Nanobody variants against the flagellar protein FliT

The target is the flagellar protein FliT from Piscirickettsiaceae, possibly a single domain of it. The site is mostly helical and mixes leucines with polar and charged side chains. A binder has to cover the greasy patches while supplying partners for the polar groups it takes out of water. Structures and effects on binding are all computed here, with no input from experiment.

Target sequence: MTPAFLNCLHESQLLLDLAQKGDWDAFIERHSAWSHQVDNVIQSSSKDEPEGTSIRQLLNDVDEIRSLIRHRMTELESQVSSGRQQKQAVKQYLK

Starting nanobody: DVQLVESGGGLVQPGGSLRLSCAASESTSSSKVLAWYRQGPGEQRELVAVILRNGGTAYADSVKGRFTISRDNAKNMVYLLMSNLRPEDTAVYYCNRGTLGPWGQGTQVTVSS

Here is the predicted structure of the unmutated complex.
Amino acid sequence: MTPAFLNCLHESQLLLDLAQKGDWDAFIERHSAWSHQVDNVIQSSSKDEPEGTSIRQLLNDVDEIRSLIRHRMTELESQVSSGRQQKQAVKQYLK
Amino acid sequence: DVQLVESGGGLVQPGGSLRLSCAASESTSSSKVLAWYRQGPGEQRELVAVILRNGGTAYADSVKGRFTISRDNAKNMVYLLMSNLRPEDTAVYYCNRGTLGPWGQGTQVTVSS
């Protein structure tokens, strides 16, 4: 595995660990740099793959990270909706 | 916050073997992804082996087939078994949880005939 590819795979695994811990502040801080690394590696290595499992693992990690981001956004949207509903209920009783 | 202490380095002849150890100061799942790096004289630190979250492993081409990374979660230990050592493996070896964590002192491996 090339150094650039190995580093990219390692960083994607760190992002998954951060998401599992719920440390979203650290996740967000690292995500932008990781995304650029993935783009660079994919552009550079498309022709000659040393092992199919290495590319497959990186792509699986990209898909999993993407899915975790979507799930997190849905959670945050639900929290905002619940806050709106609670505010409406309190308004009815106070006015 | 997690201190990582490397040990097990030494002087060894070409073709020899060593096992490096990395002890973590706390037992946490936050250490699921661990890696070994090395830095040769006048060189930049390079990643040589990593444990993935699923327990799988990945290696740099320069060490593949000769180095084995492993973990003992009960003891909070990570190991690097190095075999068929070559003079170009001479370096200070470090373990780390990521690129942002503080680096330990490392453990010197010297391969010399």

Numbering runs sequentially along each chain and follows no antibody scheme. All changes are in the nanobody. Each variant is built on the incumbent, the best design so far, and compared with it.

1. Threonine in place of Leu52 and glutamate in place of Tyr59, both in CDR2, are predicted to be neutral together. Leu52 lies against target Leu9 and Gln13, and the smaller threonine keeps only Gln13. Glu59 gains a backbone hydrogen bond to target Met1, while binder Arg53 forms a salt bridge with target Glu64. New polar contacts may offset lost packing. The starting design remains the incumbent.

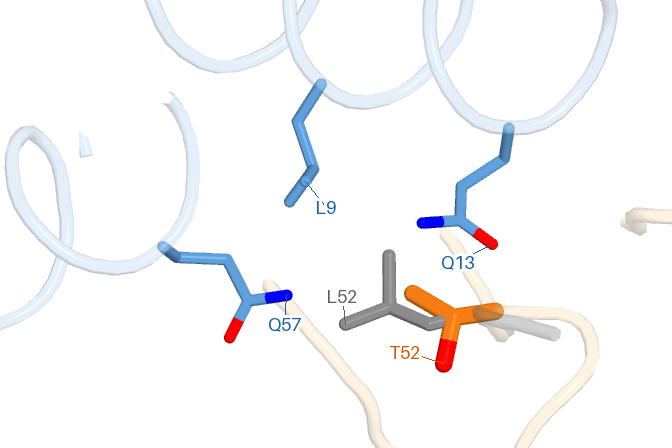
Threonine in place of Leu52 near target Leu9, Gln13 and Gln57, with the old side chain gray, the new one orange and target residues blue. Here and below, any dashes link polar atoms that lie close in one sampled model; the text follows the consensus of the predictions, so the two can differ.

2. With aspartate in place of Gly98 and glutamine in place of Leu100, both in CDR3, predicted affinity rises. Gly98 only grazes target His10 and Leu14, whereas Asp98 forms a salt bridge with target Arg30. Gln100 gives up most of the leucine's contact with that arginine, and binder Thr99 settles against target His10 and Leu14. The charge pair is a plausible cause, though neither change is tested alone. Both are carried forward.

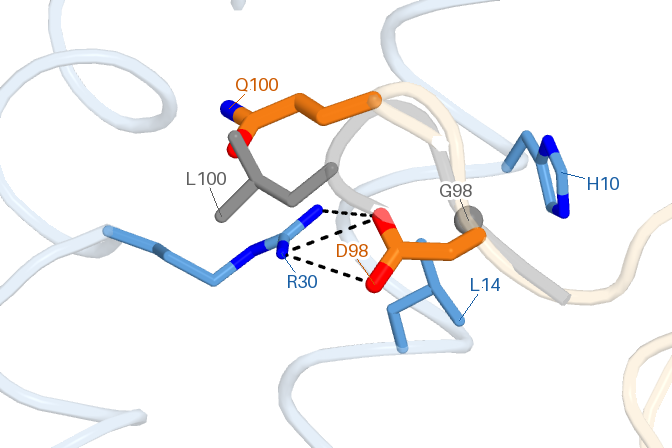
Aspartate in place of Gly98 and glutamine in place of Leu100, with target His10, Leu14 and Arg30.

3. Isoleucine in place of Leu52, lysine in place of Arg53 and histidine in place of Asn54 are predicted to diminish binding sharply. In the incumbent, Leu52 rests on target Leu9, Gln13 and Gln57, while Asn54 hardly reaches the target. Arg53 lies along target Gln13 and Leu16 and hydrogen-bonds to Gln20, an arrangement lysine may not reproduce. The variant has no reliable placement, so its contacts cannot be read.

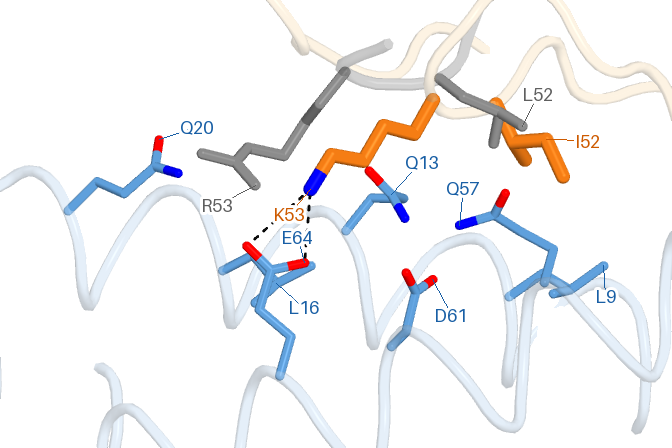
Lysine in place of Arg53 and isoleucine in place of Leu52, with target residues including Leu9, Gln13, Leu16 and Gln20.

4. Serine in place of Leu52, with threonine in place of Asp98, comes out far behind in the prediction. Serine offers little surface to target Leu9, and threonine cannot form the salt bridge with target Arg30. Either loss could matter, but the docking is too uncertain to tell.

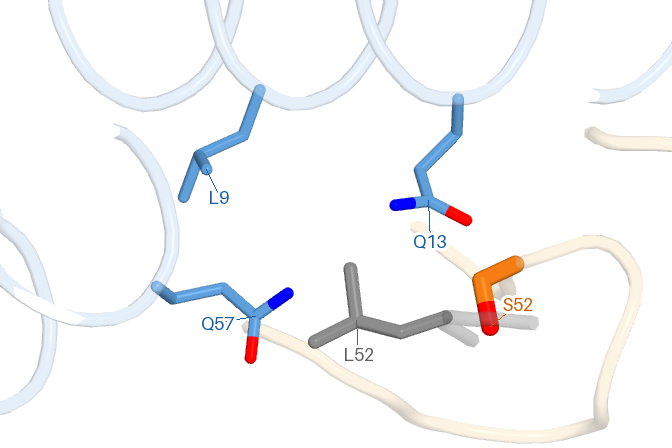
Serine in place of Leu52, with target Leu9, Gln13 and Gln57.

5. Leucine in place of Ala35 in CDR1 and asparagine in place of Thr99 are predicted to be strongly deleterious. Ala35 sits at the edge of target His10, where leucine may be too bulky. Thr99 hydrogen-bonds to target Glu11 and Arg30, and asparagine would present its polar groups differently. These are inferences, since no dependable pose emerges.

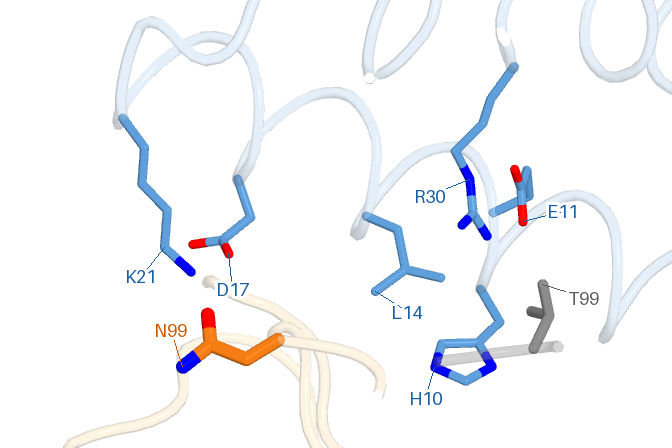
Asparagine in place of Thr99, laid onto the earlier design's pose, with target residues including His10, Glu11, Leu14 and Arg30.

6. Predicted affinity falls steeply with threonine in place of Ser31 in CDR1 and lysine in place of Arg53. Ser31 only brushes target Asp17, so Arg53 has more to lose. Lysine at 53 has now appeared in two variants without a settled pose, which suggests that positive charge is not enough, although it never appears alone.

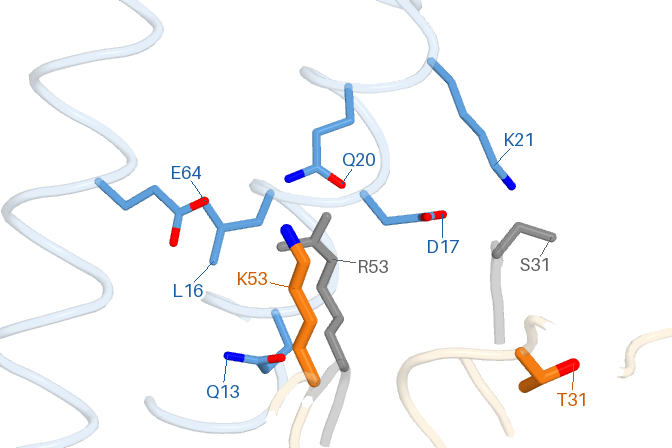
Lysine in place of Arg53 and threonine in place of Ser31, with target residues including Gln13, Leu16, Asp17 and Gln20.

7. The variant with valine in place of Leu52 and isoleucine in place of Thr99 is far inferior by the score. Valine shortens the reach toward target Leu9. Isoleucine keeps threonine's branching but lacks a hydroxyl for target Glu11 and Arg30. How the variant would sit is unresolved.

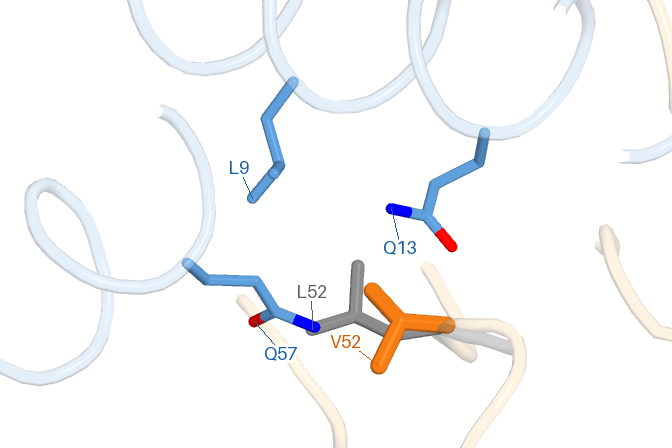
Valine in place of Leu52, with target Leu9, Gln13 and Gln57.

8. Asparagine in place of Ser30 and phenylalanine in place of Ser31 are predicted to diminish binding greatly. Both CDR1 serines make only glancing contact with target Asp17, and the variant cannot be placed with confidence. The contacts do not explain so large a loss.

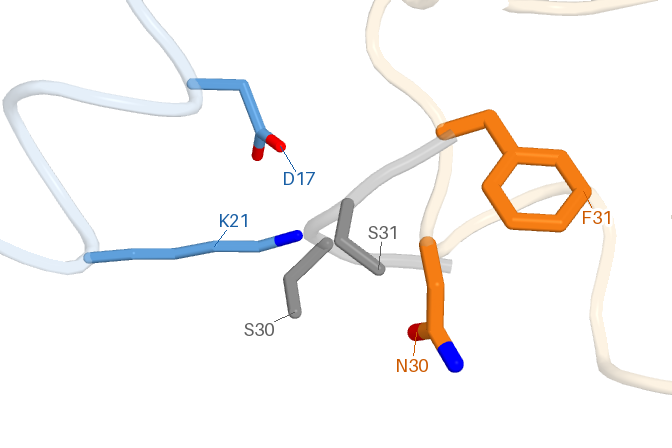
Asparagine in place of Ser30 and phenylalanine in place of Ser31, with target Asp17 and Lys21.

9. Histidine in place of Asn54, glutamine in place of Ala58 and serine in place of Asp98 come out behind in the prediction. Asn54 is peripheral, but Ala58 touches target Met1, and serine removes the charge facing target Arg30. The lost salt bridge is one candidate cause, with no trustworthy pose to confirm it.

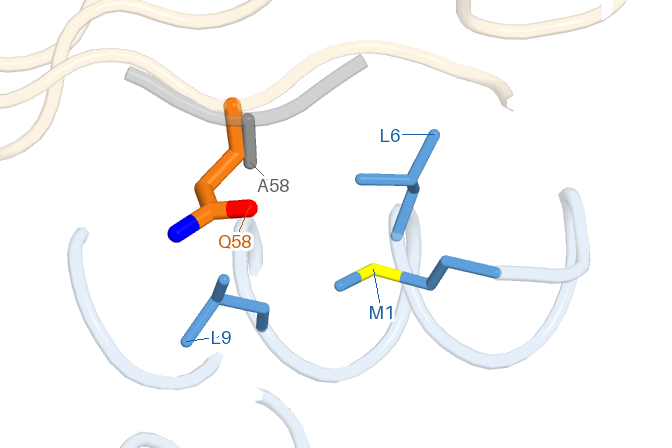
Glutamine in place of Ala58, with target Met1, Leu6 and Leu9.

10. Methionine in place of Ser30 and valine in place of Ala35 are predicted to be deleterious. The original residues barely reach target Asp17 and His10, respectively. Larger hydrophobic side chains may crowd these polar neighbors, but the binding mode is left uncertain.

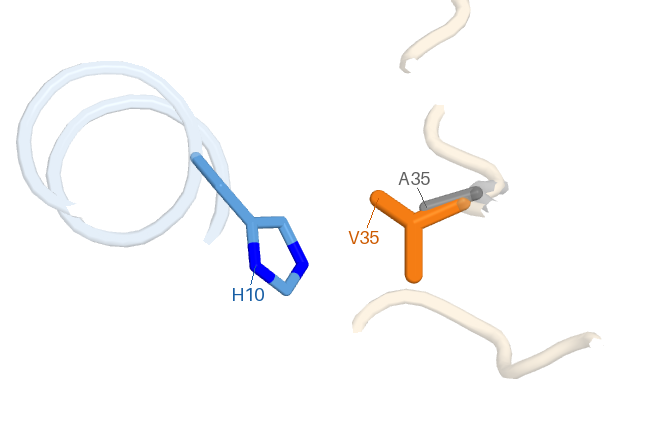
Valine in place of Ala35, with target His10.

11. With valine in place of Ala35 and glutamate in place of Arg53, predicted affinity falls a long way. Glutamate removes the arginine that reaches target Gln20 and brings negative charge toward target Asp17 and Glu64, which may repel it. No credible pose results, and the valine could share responsibility.

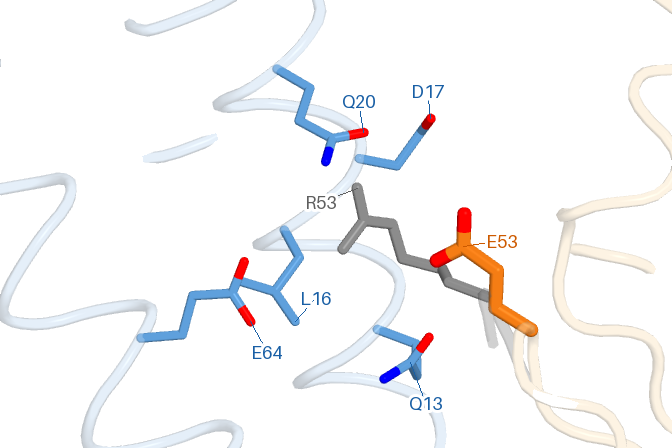
Glutamate in place of Arg53, with target Gln13, Leu16, Asp17, Gln20 and Glu64.

12. Tyrosine in place of Leu52, as the sole change, is far inferior by the score. The leucine's fit against target Leu9, Gln13 and Gln57 gives way to no definite placement. In this background the larger, rigid ring apparently is not accommodated.

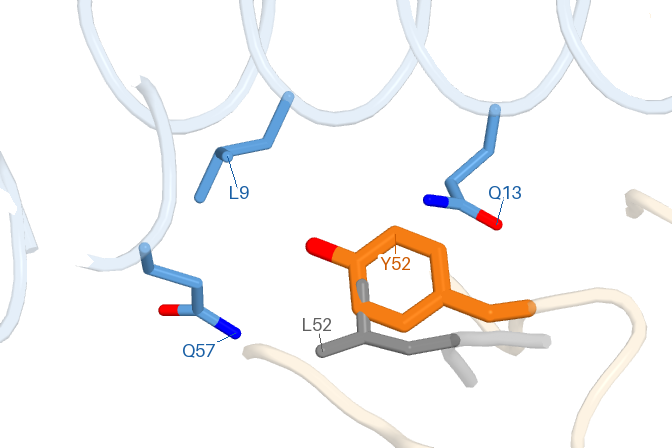
Tyrosine in place of Leu52, with target Leu9, Gln13 and Gln57.

13. Histidine in place of Lys32 in CDR1 is predicted to boost binding. The lysine has no persistent target contact, and the histidine just reaches target Asp17. Binder Ala35 and the backbone of binder Arg97 now engage target His10, although Thr99 loses target Leu14 and Asp98 approaches the like charge of target Glu11. The gain belongs to this single change and may reflect better seating of the loops. His32 joins the incumbent.

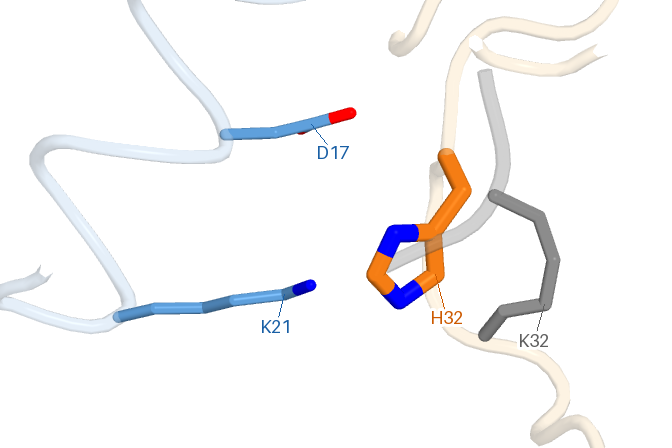
Histidine in place of Lys32, with target Asp17 and Lys21.

14. Tyrosine in place of Leu52, with phenylalanine in place of Ala58, comes out ahead in the prediction. Tyr52 keeps the leucine's partners and adds hydrogen bonds to the target's Leu9 backbone and Asp61. Phe58 extends the alanine's contact with target Met1 to Leu9 and Gln57. Binder His32 now lies against target Gln13 and Leu16, while Arg53 withdraws from Gln13. Given variant 12, the tyrosine seems to need Phe58, His32 or both. The two changes are kept.

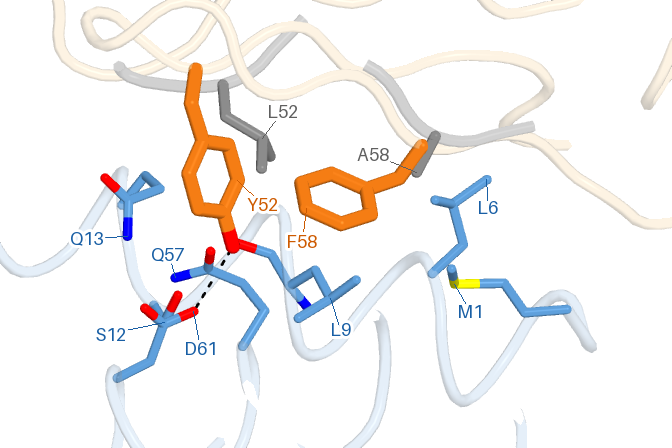
Tyrosine in place of Leu52 and phenylalanine in place of Ala58, with target residues including Met1, Leu9, Gln13, Gln57 and Asp61.

15. Aspartate in place of Ser30 and histidine in place of Arg53 leave predicted affinity about level. Position 30 skims target Asp17 and Gln20 either way. Arg53 by now barely reaches target Gln20, so little seems lost when histidine makes no lasting contact. The incumbent stands.

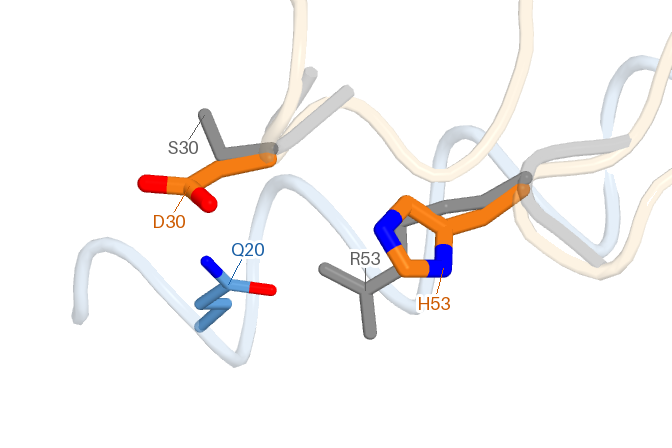
Aspartate in place of Ser30 and histidine in place of Arg53, with target Gln20.

16. Isoleucine in place of Ser31, threonine in place of Val50 and lysine in place of Gly56 are predicted to be beneficial. In CDR2, Thr50 trades valine's packing against target Leu6 and His10 for a hydrogen bond to His10, with little change in size. Lys56 hydrogen-bonds to target Gln57, where glycine had no steady contact. Ile31, like serine, only grazes target Asp17. The new hydrogen bonds plausibly outweigh some packing lost by binder Thr99, but credit cannot be divided. All three changes are carried forward.

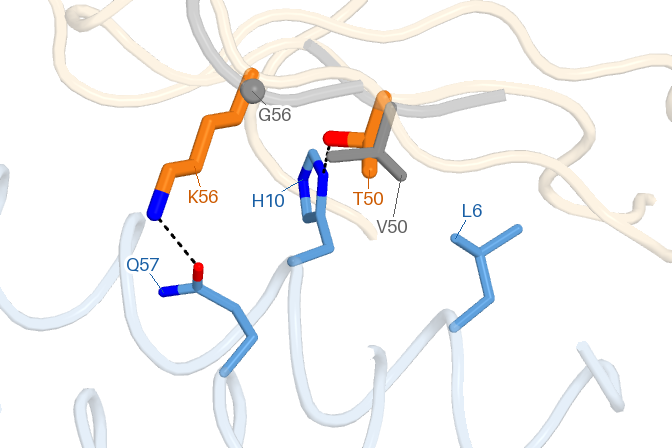
Threonine in place of Val50 and lysine in place of Gly56, with target Leu6, His10 and Gln57.

17. Asparagine in place of Phe58 and glutamate in place of Gln100 are predicted to diminish binding severely. The nanobody docks differently: position 58 leaves target Met1, Leu9 and Gln57 to hydrogen-bond with Glu75, and position 100 moves from target Arg30 to Arg70. Losing the aromatic ring may undermine the earlier pose, though the glutamate is not tested separately. The incumbent stays.

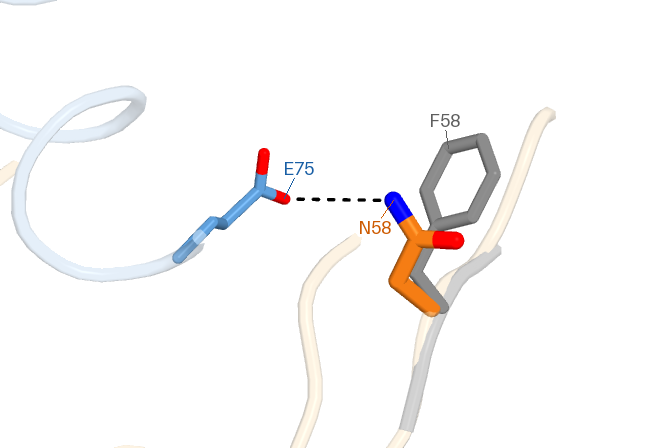
Asparagine in place of Phe58, with the old binder laid onto the new pose and target Glu75 drawn.

The best design is variant 16, which is far superior to the start by the score and has a confidently predicted interface. It carries Ile31, His32, Thr50, Tyr52, Lys56, Phe58, Asp98 and Gln100.

Final nanobody: DVQLVESGGGLVQPGGSLRLSCAASESTSSIHVLAWYRQGPGEQRELVATIYRNGKTFYADSVKGRFTISRDNAKNMVYLLMSNLRPEDTAVYYCNRDTQGPWGQGTQVTVSS

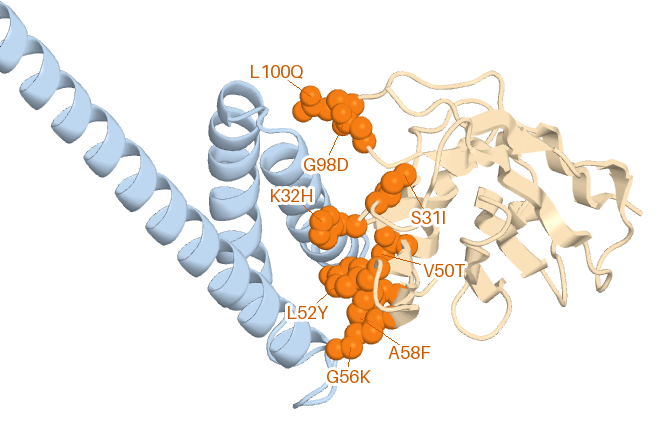
The whole final complex, with the target pale blue, the binder pale orange and side chains that differ from the start as orange spheres.

The predictions favor a binder that surrounds target His10 with hydrogen bonds, from Tyr37, Thr50 and the Arg97 backbone, and with packing from Val33 and Leu47. They favor aromatic rings at binder 52 and 58 together over target Leu9 and Gln57, with the tyrosine hydroxyl reaching target Asp61 and a long donor at binder 56 reaching Gln57. Histidine suits binder 32, along target Gln13, Leu16 and Asp17. Target Arg30 appears to want an acid at binder 98 and a small hydroxyl at 99, which also serves target Glu11. The binder's own Tyr59 and Asp61 hold the backbone of target Met1.

The predictions argue against enlarging Ala35, replacing Asp98 or Thr99, or giving up Phe58, although each was tried only alongside other changes. They also disfavor tyrosine at 52 without its supporting residues. Arg53 looks worth keeping while it lies along target Gln13 and Leu16, and replaceable once His32 covers that surface.